# Editing a minibinder against a carboxypeptidase-like regulatory domain

The binder covers a patch of strands and loops where hydrophobic side chains lie among exposed backbone and charged groups. This surface belongs to a carboxypeptidase-like regulatory domain-containing protein from Odoribacteraceae.

Target sequence: MIKILFICTFIASFTWGNKTDTLTPDSPKSIHGIVTDSVTGKPIPEVIIMVKGTEIGTVTNAEGHYKMVTLKNSALVFSKEGMKTQEIPVGEESEINIQMKKETKDTKPPKKIK

Starting 90-residue minibinder: MKEELKDKVLKLLEKIKDVIDDDDFKEAERLKRKLEREPNAEVFMEAQKFLQRIMVKIAKRKDKDEEIKKILSELQEVANQLIDFLEENS

Here is the predicted structure of the unmutated complex.
Amino acid sequence: MIKILFICTFIASFTWGNKTDTLTPDSPKSIHGIVTDSVTGKPIPEVIIMVKGTEIGTVTNAEGHYKMVTLKNSALVFSKEGMKTQEIPVGEESEINIQMKKETKDTKPPKKIK
Amino acid sequence: MKEELKDKVLKLLEKIKDVIDDDDFKEAERLKRKLEREPNAEVFMEAQKFLQRIMVKIAKRKDKDEEIKKILSELQEVANQLIDFLEENS
């Protein structure tokens, strides 16, 4: 049986047990790391790192470093034009280093063919 | 250090007003007033969260010239300093 009593008849504050209605501030966590090219090992600037499902994120600097606040149990999406997008789950670690791979298709034409 | 960081945030909030939308402009004004009145950890945290959202919006723009890229770099620098400050003082 559940805590139906919590639903309270006070509908105006209907919050459906969603204490995570914000989906954010319950467990803030600072993350940092470096993004490098998987082939050359060089740092990659201007990589966008977003918390999946949100508008919050950061960008790598000229040295490929980033630092951001995110949530535990979230996922980070690393993206840059020309590179394969990666999704990395946030665990207990505060340092997440990744290597990005260039998109392998180069002449991906429209579908088709004649 | 706290005063120096406050001044950097205030300058950045003013600088970005020309490149953000009306709703974000109003939020930047609200944060600026809070920082001027009471630059406490809660307000710095609000500013940090706001900058993280603005960075993504700007980074996603397709029309980034060198001026916009410079603003993005400044956002990144100040946001990192805010995170470092909050970690050291929490």
């Amino acid at each position: 049986m559940i805590k139906i009593l919590f639903i309270c008849t006070f509908i105006a504050s209907f919050t459906w047990g969603n204490k995570t209605d914000t989906l954010t501030p319950d467990s803030p966590k600072s993350i940092h790391g470096i993004v490098t090219d998987s082939v050359t090992g060089k740092p990659i600037p201007e990589v966008i790192i977003m918390v999946k499902g949100t508008e919050i994120g950061t960008v790598t600097n000229a040295e490929g470093h980033y630092k951001m606040v995110t949530l535990k149990n979230s996922a980070l999406v690393f993206s840059k034009e020309g590179m394969k997008t990666q999704e990395i789950p946030v665990g207990e670690e505060s340092e997440i280093n990744i290597q990005m791979k260039k998109e392998t298709k180069d002449t991906k034409p429209p579908k088709k063919i004649k | 250090m706290k005063e120096e960081l406050k001044d950097k945030v205030l300058k950045l909030l003013e600088k970005i007003k020309d490149v953000i939308d009306d709703d974000d402009f109003k939020e930047a004004e609200r944060l600026k007033r809070k920082l001027e009145r009471e630059p406490n950890a809660e307000v710095f945290m609000e500013a940090q969260k706001f900058l993280q959202r603005i960075m993504v919006k700007i980074a996603k723009r397709k029309d980034k010239d060198e001026e916009i890229k410079k603003i993005l770099s400044e956002l990144q620098e100040v946001a990192n300093q805010l995170i470092d400050f909050l970690e050291e003082n929490s």

Every structure and binding outcome here is computed, with none measured.

The binder engages through helices 3 and 4. Each variant is made from and compared with the reference, the best design so far, which is initially the starting design. Edits carry forward only when a variant becomes the reference.

## M55L/Q76K

What is the binding verdict on M55L/Q76K? No real change is predicted.

On helix 3, leucine keeps methionine's contact with target T58 and adds V59. On helix 4, lysine loses glutamine's hydrogen bonds to the target backbone at V59 and T60. Gains and losses may cancel.

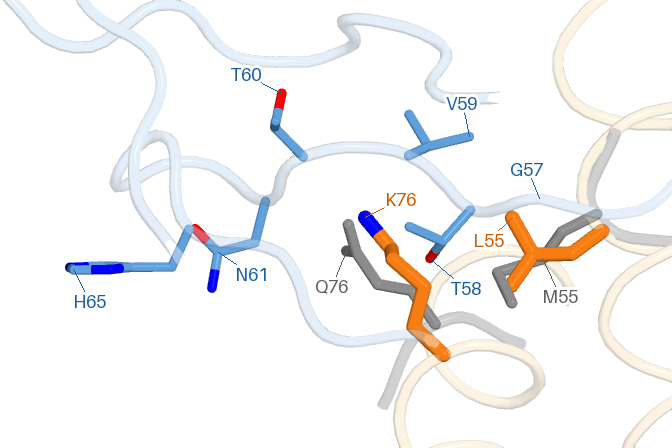
M55L/Q76K beside target T58, V59 and T60, with old side chains gray, new ones orange and target residues blue. Each close-up shows one of several predicted models, with close polar atoms joined by dashes; some don't hold up in repeat predictions, and the text doesn't count them.

## N80L/I83V/E87N

What happens to binding with N80L/I83V/E87N? Predicted binding decreases.

The pose shifts, with binder L80 resting against target K67 and the smaller V83 keeping isoleucine's partners. Binder N87 still hydrogen-bonds to target S30 but lacks the charge for the K67 salt bridge, a possible cost.

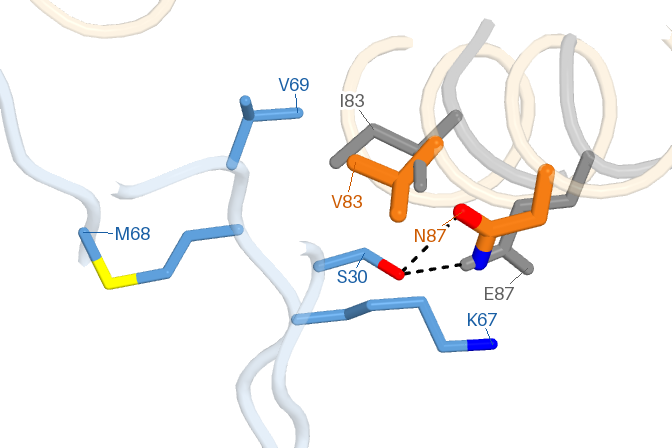
I83V and E87N near target S30, K67, M68 and V69.

## M45F/K49L

Is M45F/K49L an upgrade or a downgrade? It is a sideways move in the predictions.

On helix 3, phenylalanine reaches target V69 where methionine has no steady partner, while leucine, like lysine, only grazes target I56. The pose shifts, and the added hydrophobic contact brings no evident benefit.

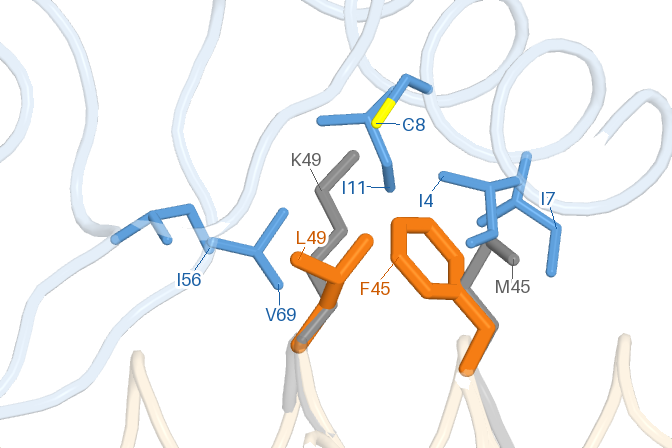
M45F/K49L near target I56 and V69, with the old binder overlaid on the new pose.

## P39A/M55L

Would binding suffer with P39A/M55L? No, it is expected to hold steady.

Binder loop position 39 has no lasting target contact either way. Leucine takes over methionine's contact with target T58, suggesting that either hydrophobic side chain serves.

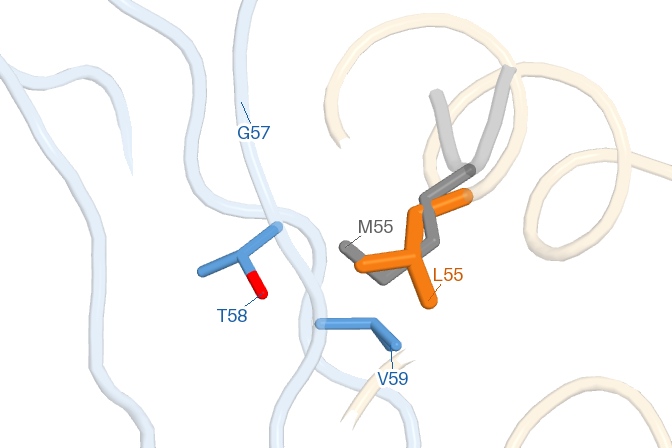
M55L beside target G57, T58 and V59.

## L72F/I83M

Is binding lower or higher after L72F/I83M? It is predicted to be much lower.

Both helix 4 positions keep their target partners, V59 for 72 and K67, M68 and V69 for 83. However, the pose shifts and binder Q52 leaves target I56. The new shapes may seat the helices poorly.

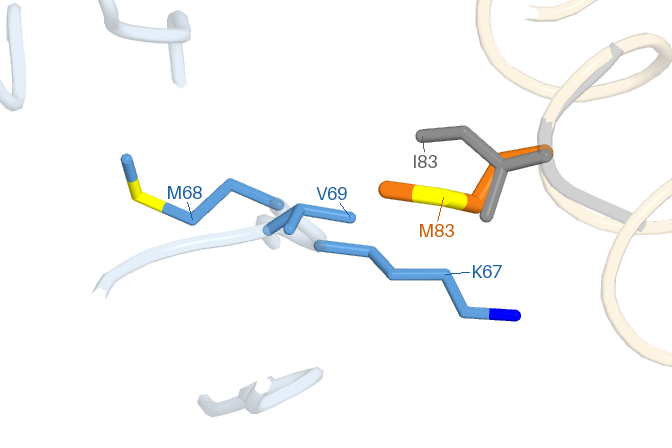
I83M against target K67, M68 and V69, with the old binder overlaid on the new pose.

## V56L/I83F

What is the verdict on V56L/I83F? Unfavorable, with weaker predicted binding.

Both larger side chains keep their partners, and leucine adds target T58. As the binder moves, though, its Q52 loses target I56, M68 and the hydrogen bond to V69's backbone. Extra bulk plausibly displaces this glutamine.

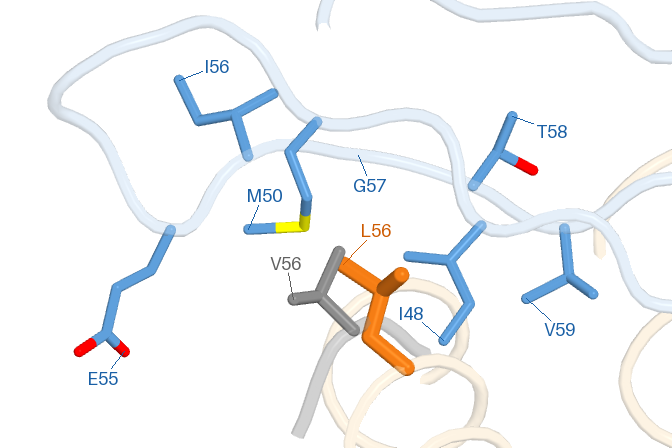
V56L among target M50, G57 and T58.

## Q52L/K60L

What does Q52L/K60L do to binding? Computed binding falls sharply.

On helix 3, Q52 nestles among target I56, G57, M68 and V69 and hydrogen-bonds to V69's backbone. Leucine's side chain cannot make that bond and merely brushes G57, a likely source of the loss. In the shifted pose, binder position 60 trades target M50 for I48.

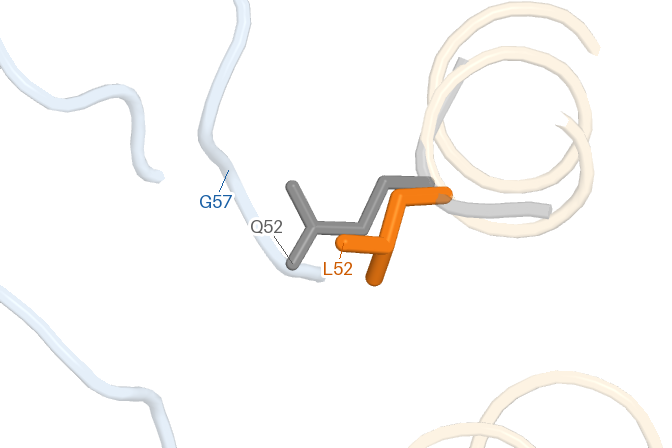
Q52L near target G57, with the old binder overlaid on the new pose.

## D21G/A59G/K69R

Is D21G/A59G/K69R an upgrade or a downgrade? It is a predicted upgrade and becomes the reference, carrying all three edits forward.

On helix 4, K69 scarcely reaches target E46, whereas arginine lies against it and forms a salt bridge. Binder K64 also pairs with E46. Glycine at 59 loosens contact with target I48, and loop position 21 still has no steady partner. Charge pairing is a plausible explanation, though no edit is isolated.

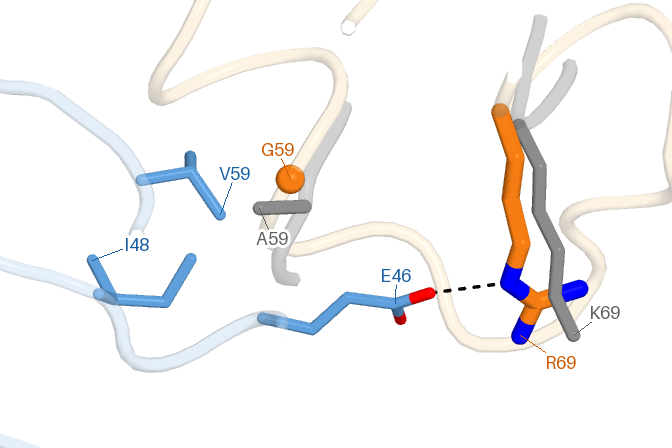
A59G and K69R near target E46, I48 and V59, with the old binder overlaid on the new pose.

## Q48L/Q76N

Would Q48L/Q76N hurt binding? No, modelled binding stays about level.

Leucine keeps the contact with target V69, and the shorter asparagine preserves the hydrogen bond to target V59's backbone. Binder Q52 loses some packing, apparently at little net cost.

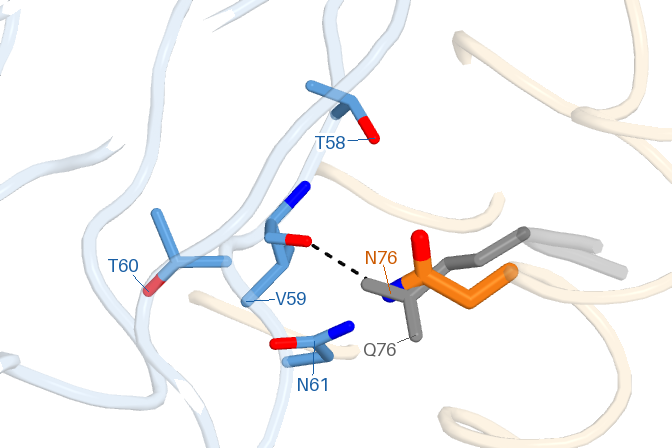
Q76N beside target T58 through N61.

## A41I/K49E/K60P

Is binding lower or higher with A41I/K49E/K60P? Lower, by prediction.

Binder position 41 stays off the interface, while 49 gives up target I56. Proline keeps lysine's contact with target I48 but lacks a backbone NH and may disturb helix 3. Binder R53 also loses target E55, so several causes are possible.

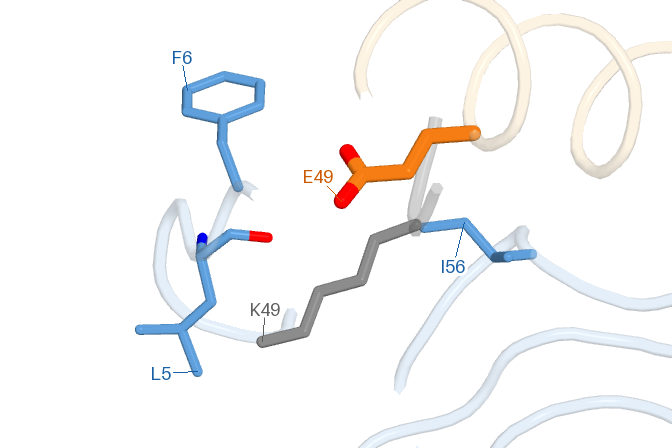
K49E with target L5, F6 and I56.

## E4Q/L72R

How does E4Q/L72R fare? Unfavorably, with weaker binding expected.

Binder position 4 has no steady partner. Arginine at 72 abandons leucine's hydrophobic contact with target V59 and pairs with E46. The pose shifts, and binder K64 and R69 lose their bridges to E46, suggesting that the new charge competes with them.

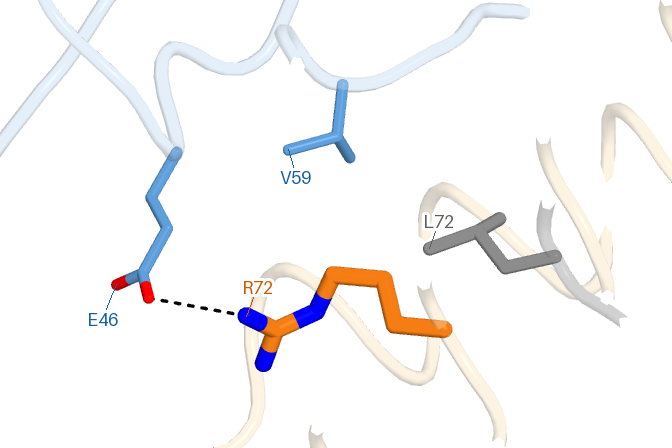
L72R near target E46 and V59.

## P39S/N80W/E87T

What happens to binding after P39S/N80W/E87T? It is predicted to drop.

Tryptophan extends from target K67 to H65 and Y66, but threonine loses glutamate's hydrogen bond to target S30. Binder Q52 loses its backbone bond to target G57, and position 39 remains uninvolved. The broader contact may not repay the lost bonds.

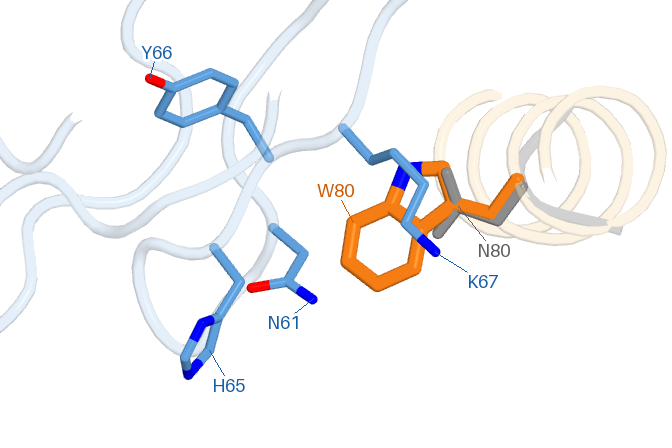
N80W beside target H65, Y66 and K67.

## P39A/G59S/E87D

Is P39A/G59S/E87D a step up or down? A step down in predicted binding.

Serine adds contact with target I48 and V59, aspartate retains the bond to target S30, and alanine has no partner. Elsewhere, the binder loses its Q52 backbone bond to target G57 and its K64 bridge to target E46. Serine might crowd the helix, but its effect is not separable.

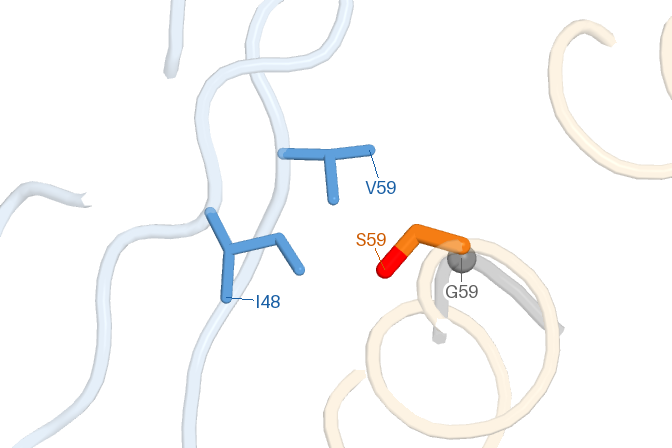
G59S near target I48 and V59, with the old binder overlaid on the new pose.

## Q48S/K62I

Would binding suffer with Q48S/K62I? Yes, according to the prediction.

Serine seems too short to keep glutamine's contact with target V69. In the loop after helix 3, isoleucine removes a positive charge that lightly meets target E81. Either loss could matter.

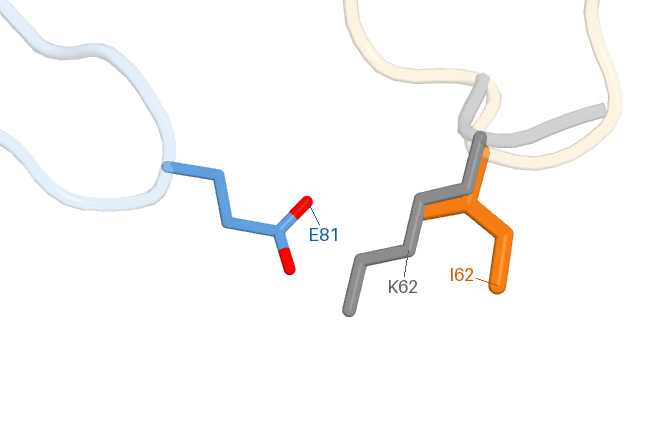
K62I and target E81.

## K2R/K60L

Is binding lower or higher after K2R/K60L? It is computed to be essentially the same.

Binder position 2 makes no steady contact, and leucine preserves lysine's contact with target I48. This tolerance points to Q52L as the likelier problem in Q52L/K60L. Binder Q52's backbone bond to target G57 disappears here too, so that loss alone probably does not explain other declines.

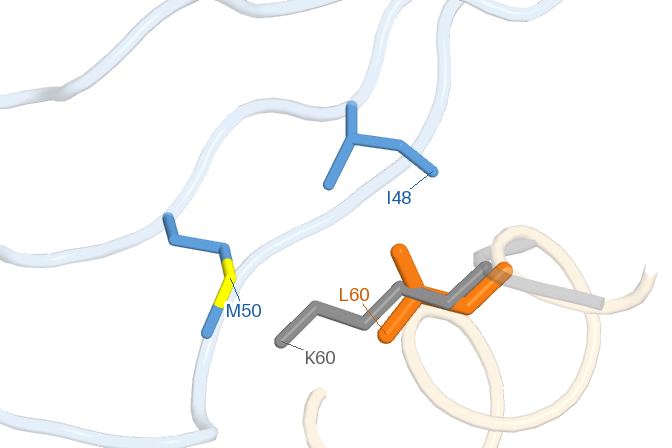
K60L beside target I48 and M50.

## V56M/K64H

What is the binding verdict on V56M/K64H? Much weaker binding is predicted.

On helix 3, valine sits against target M50 and G57. Methionine also reaches I48 and I56, and the pose shifts, while histidine loses lysine's salt bridge to target E46. Crowding and lost charge pairing may both contribute.

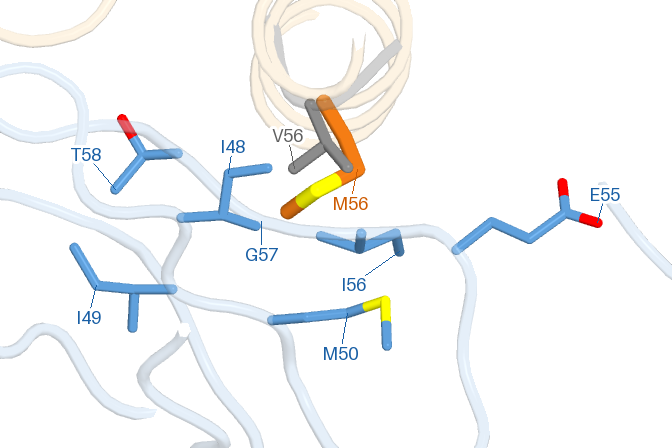
V56M among target I48, M50, I56 and G57, with the old binder overlaid on the new pose.

## L72Y/I83E

What does introducing L72Y/I83E do? Predicted binding decreases steeply.

The binder cannot be placed reliably, so its new contacts are unknown. Judging from the reference, tyrosine may crowd target V59, while glutamate would bring a charge against the hydrophobic M68 and V69.

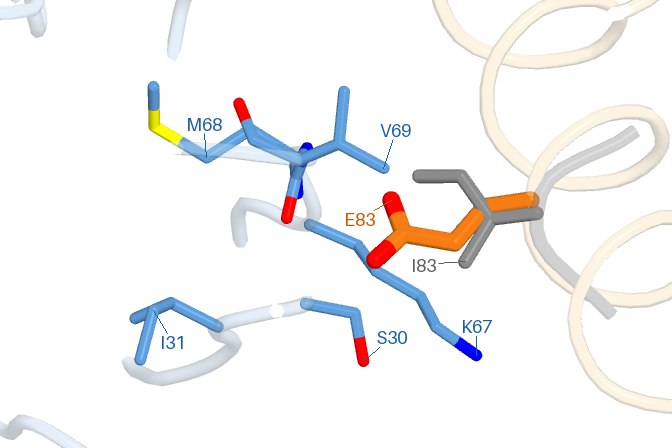
I83E near target K67, M68 and V69, with the variant overlaid on the reference pose.

## D18R/Q76K

Is D18R/Q76K an upgrade or a downgrade? It is a predicted upgrade, and both edits enter the reference.

Position 18, on helix 1, has no steady target contact before or after. At 76, the hydrogen bond moves from target V59's backbone to T60's, and binder K60 gains a salt bridge to target E55. Since M55L/Q76K brings no gain in the starting design, the benefit may depend on D18R or the inherited edits.

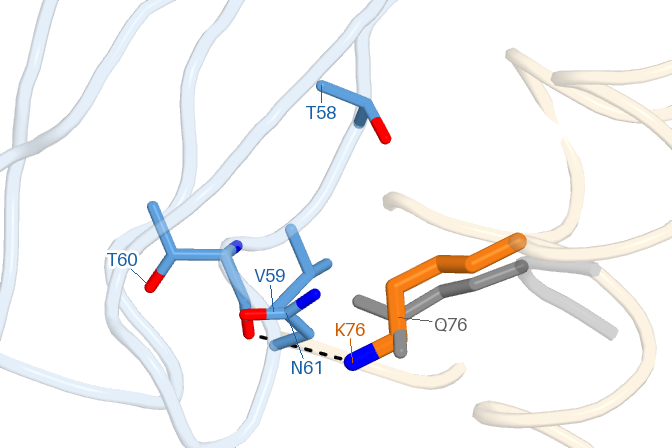
Q76K beside target T58 through N61.

## D18R/D21G/A59G/K69R/Q76K

The best design combines these five edits. Its predicted binding is far better than the starting design's, and its interface is modelled with confidence.

Final sequence: MKEELKDKVLKLLEKIKRVIGDDDFKEAERLKRKLEREPNAEVFMEAQKFLQRIMVKIGKRKDKDEEIRKILSELKEVANQLIDFLEENS

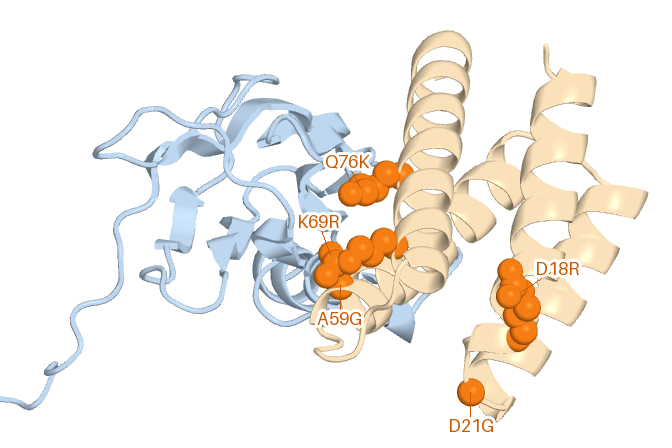
The final complex, with the target pale blue, the binder pale orange and side chains that differ from the start as orange spheres.

## What this target wants

The predictions favor glutamine at binder position 52, bonding to the target backbone, amid modest hydrophobic side chains: V56 against target M50, L72 against V59, and I83 against M68 and V69. Binder position 55 accepts methionine or leucine.

Around this core, they favor positive binder residues facing target acids (R69 with E46, K60 with E55, K62 with E81), although 60 also tolerates leucine. Helix 4 supplies a hydrogen-bond donor at 76, D84 for target K67 and E87 for target S30.

Most of this evidence comes from combined edits, but it argues against extra bulk at binder positions 56 and 72, charge at 72, proline at 60, and replacing Q52, I83 or E87.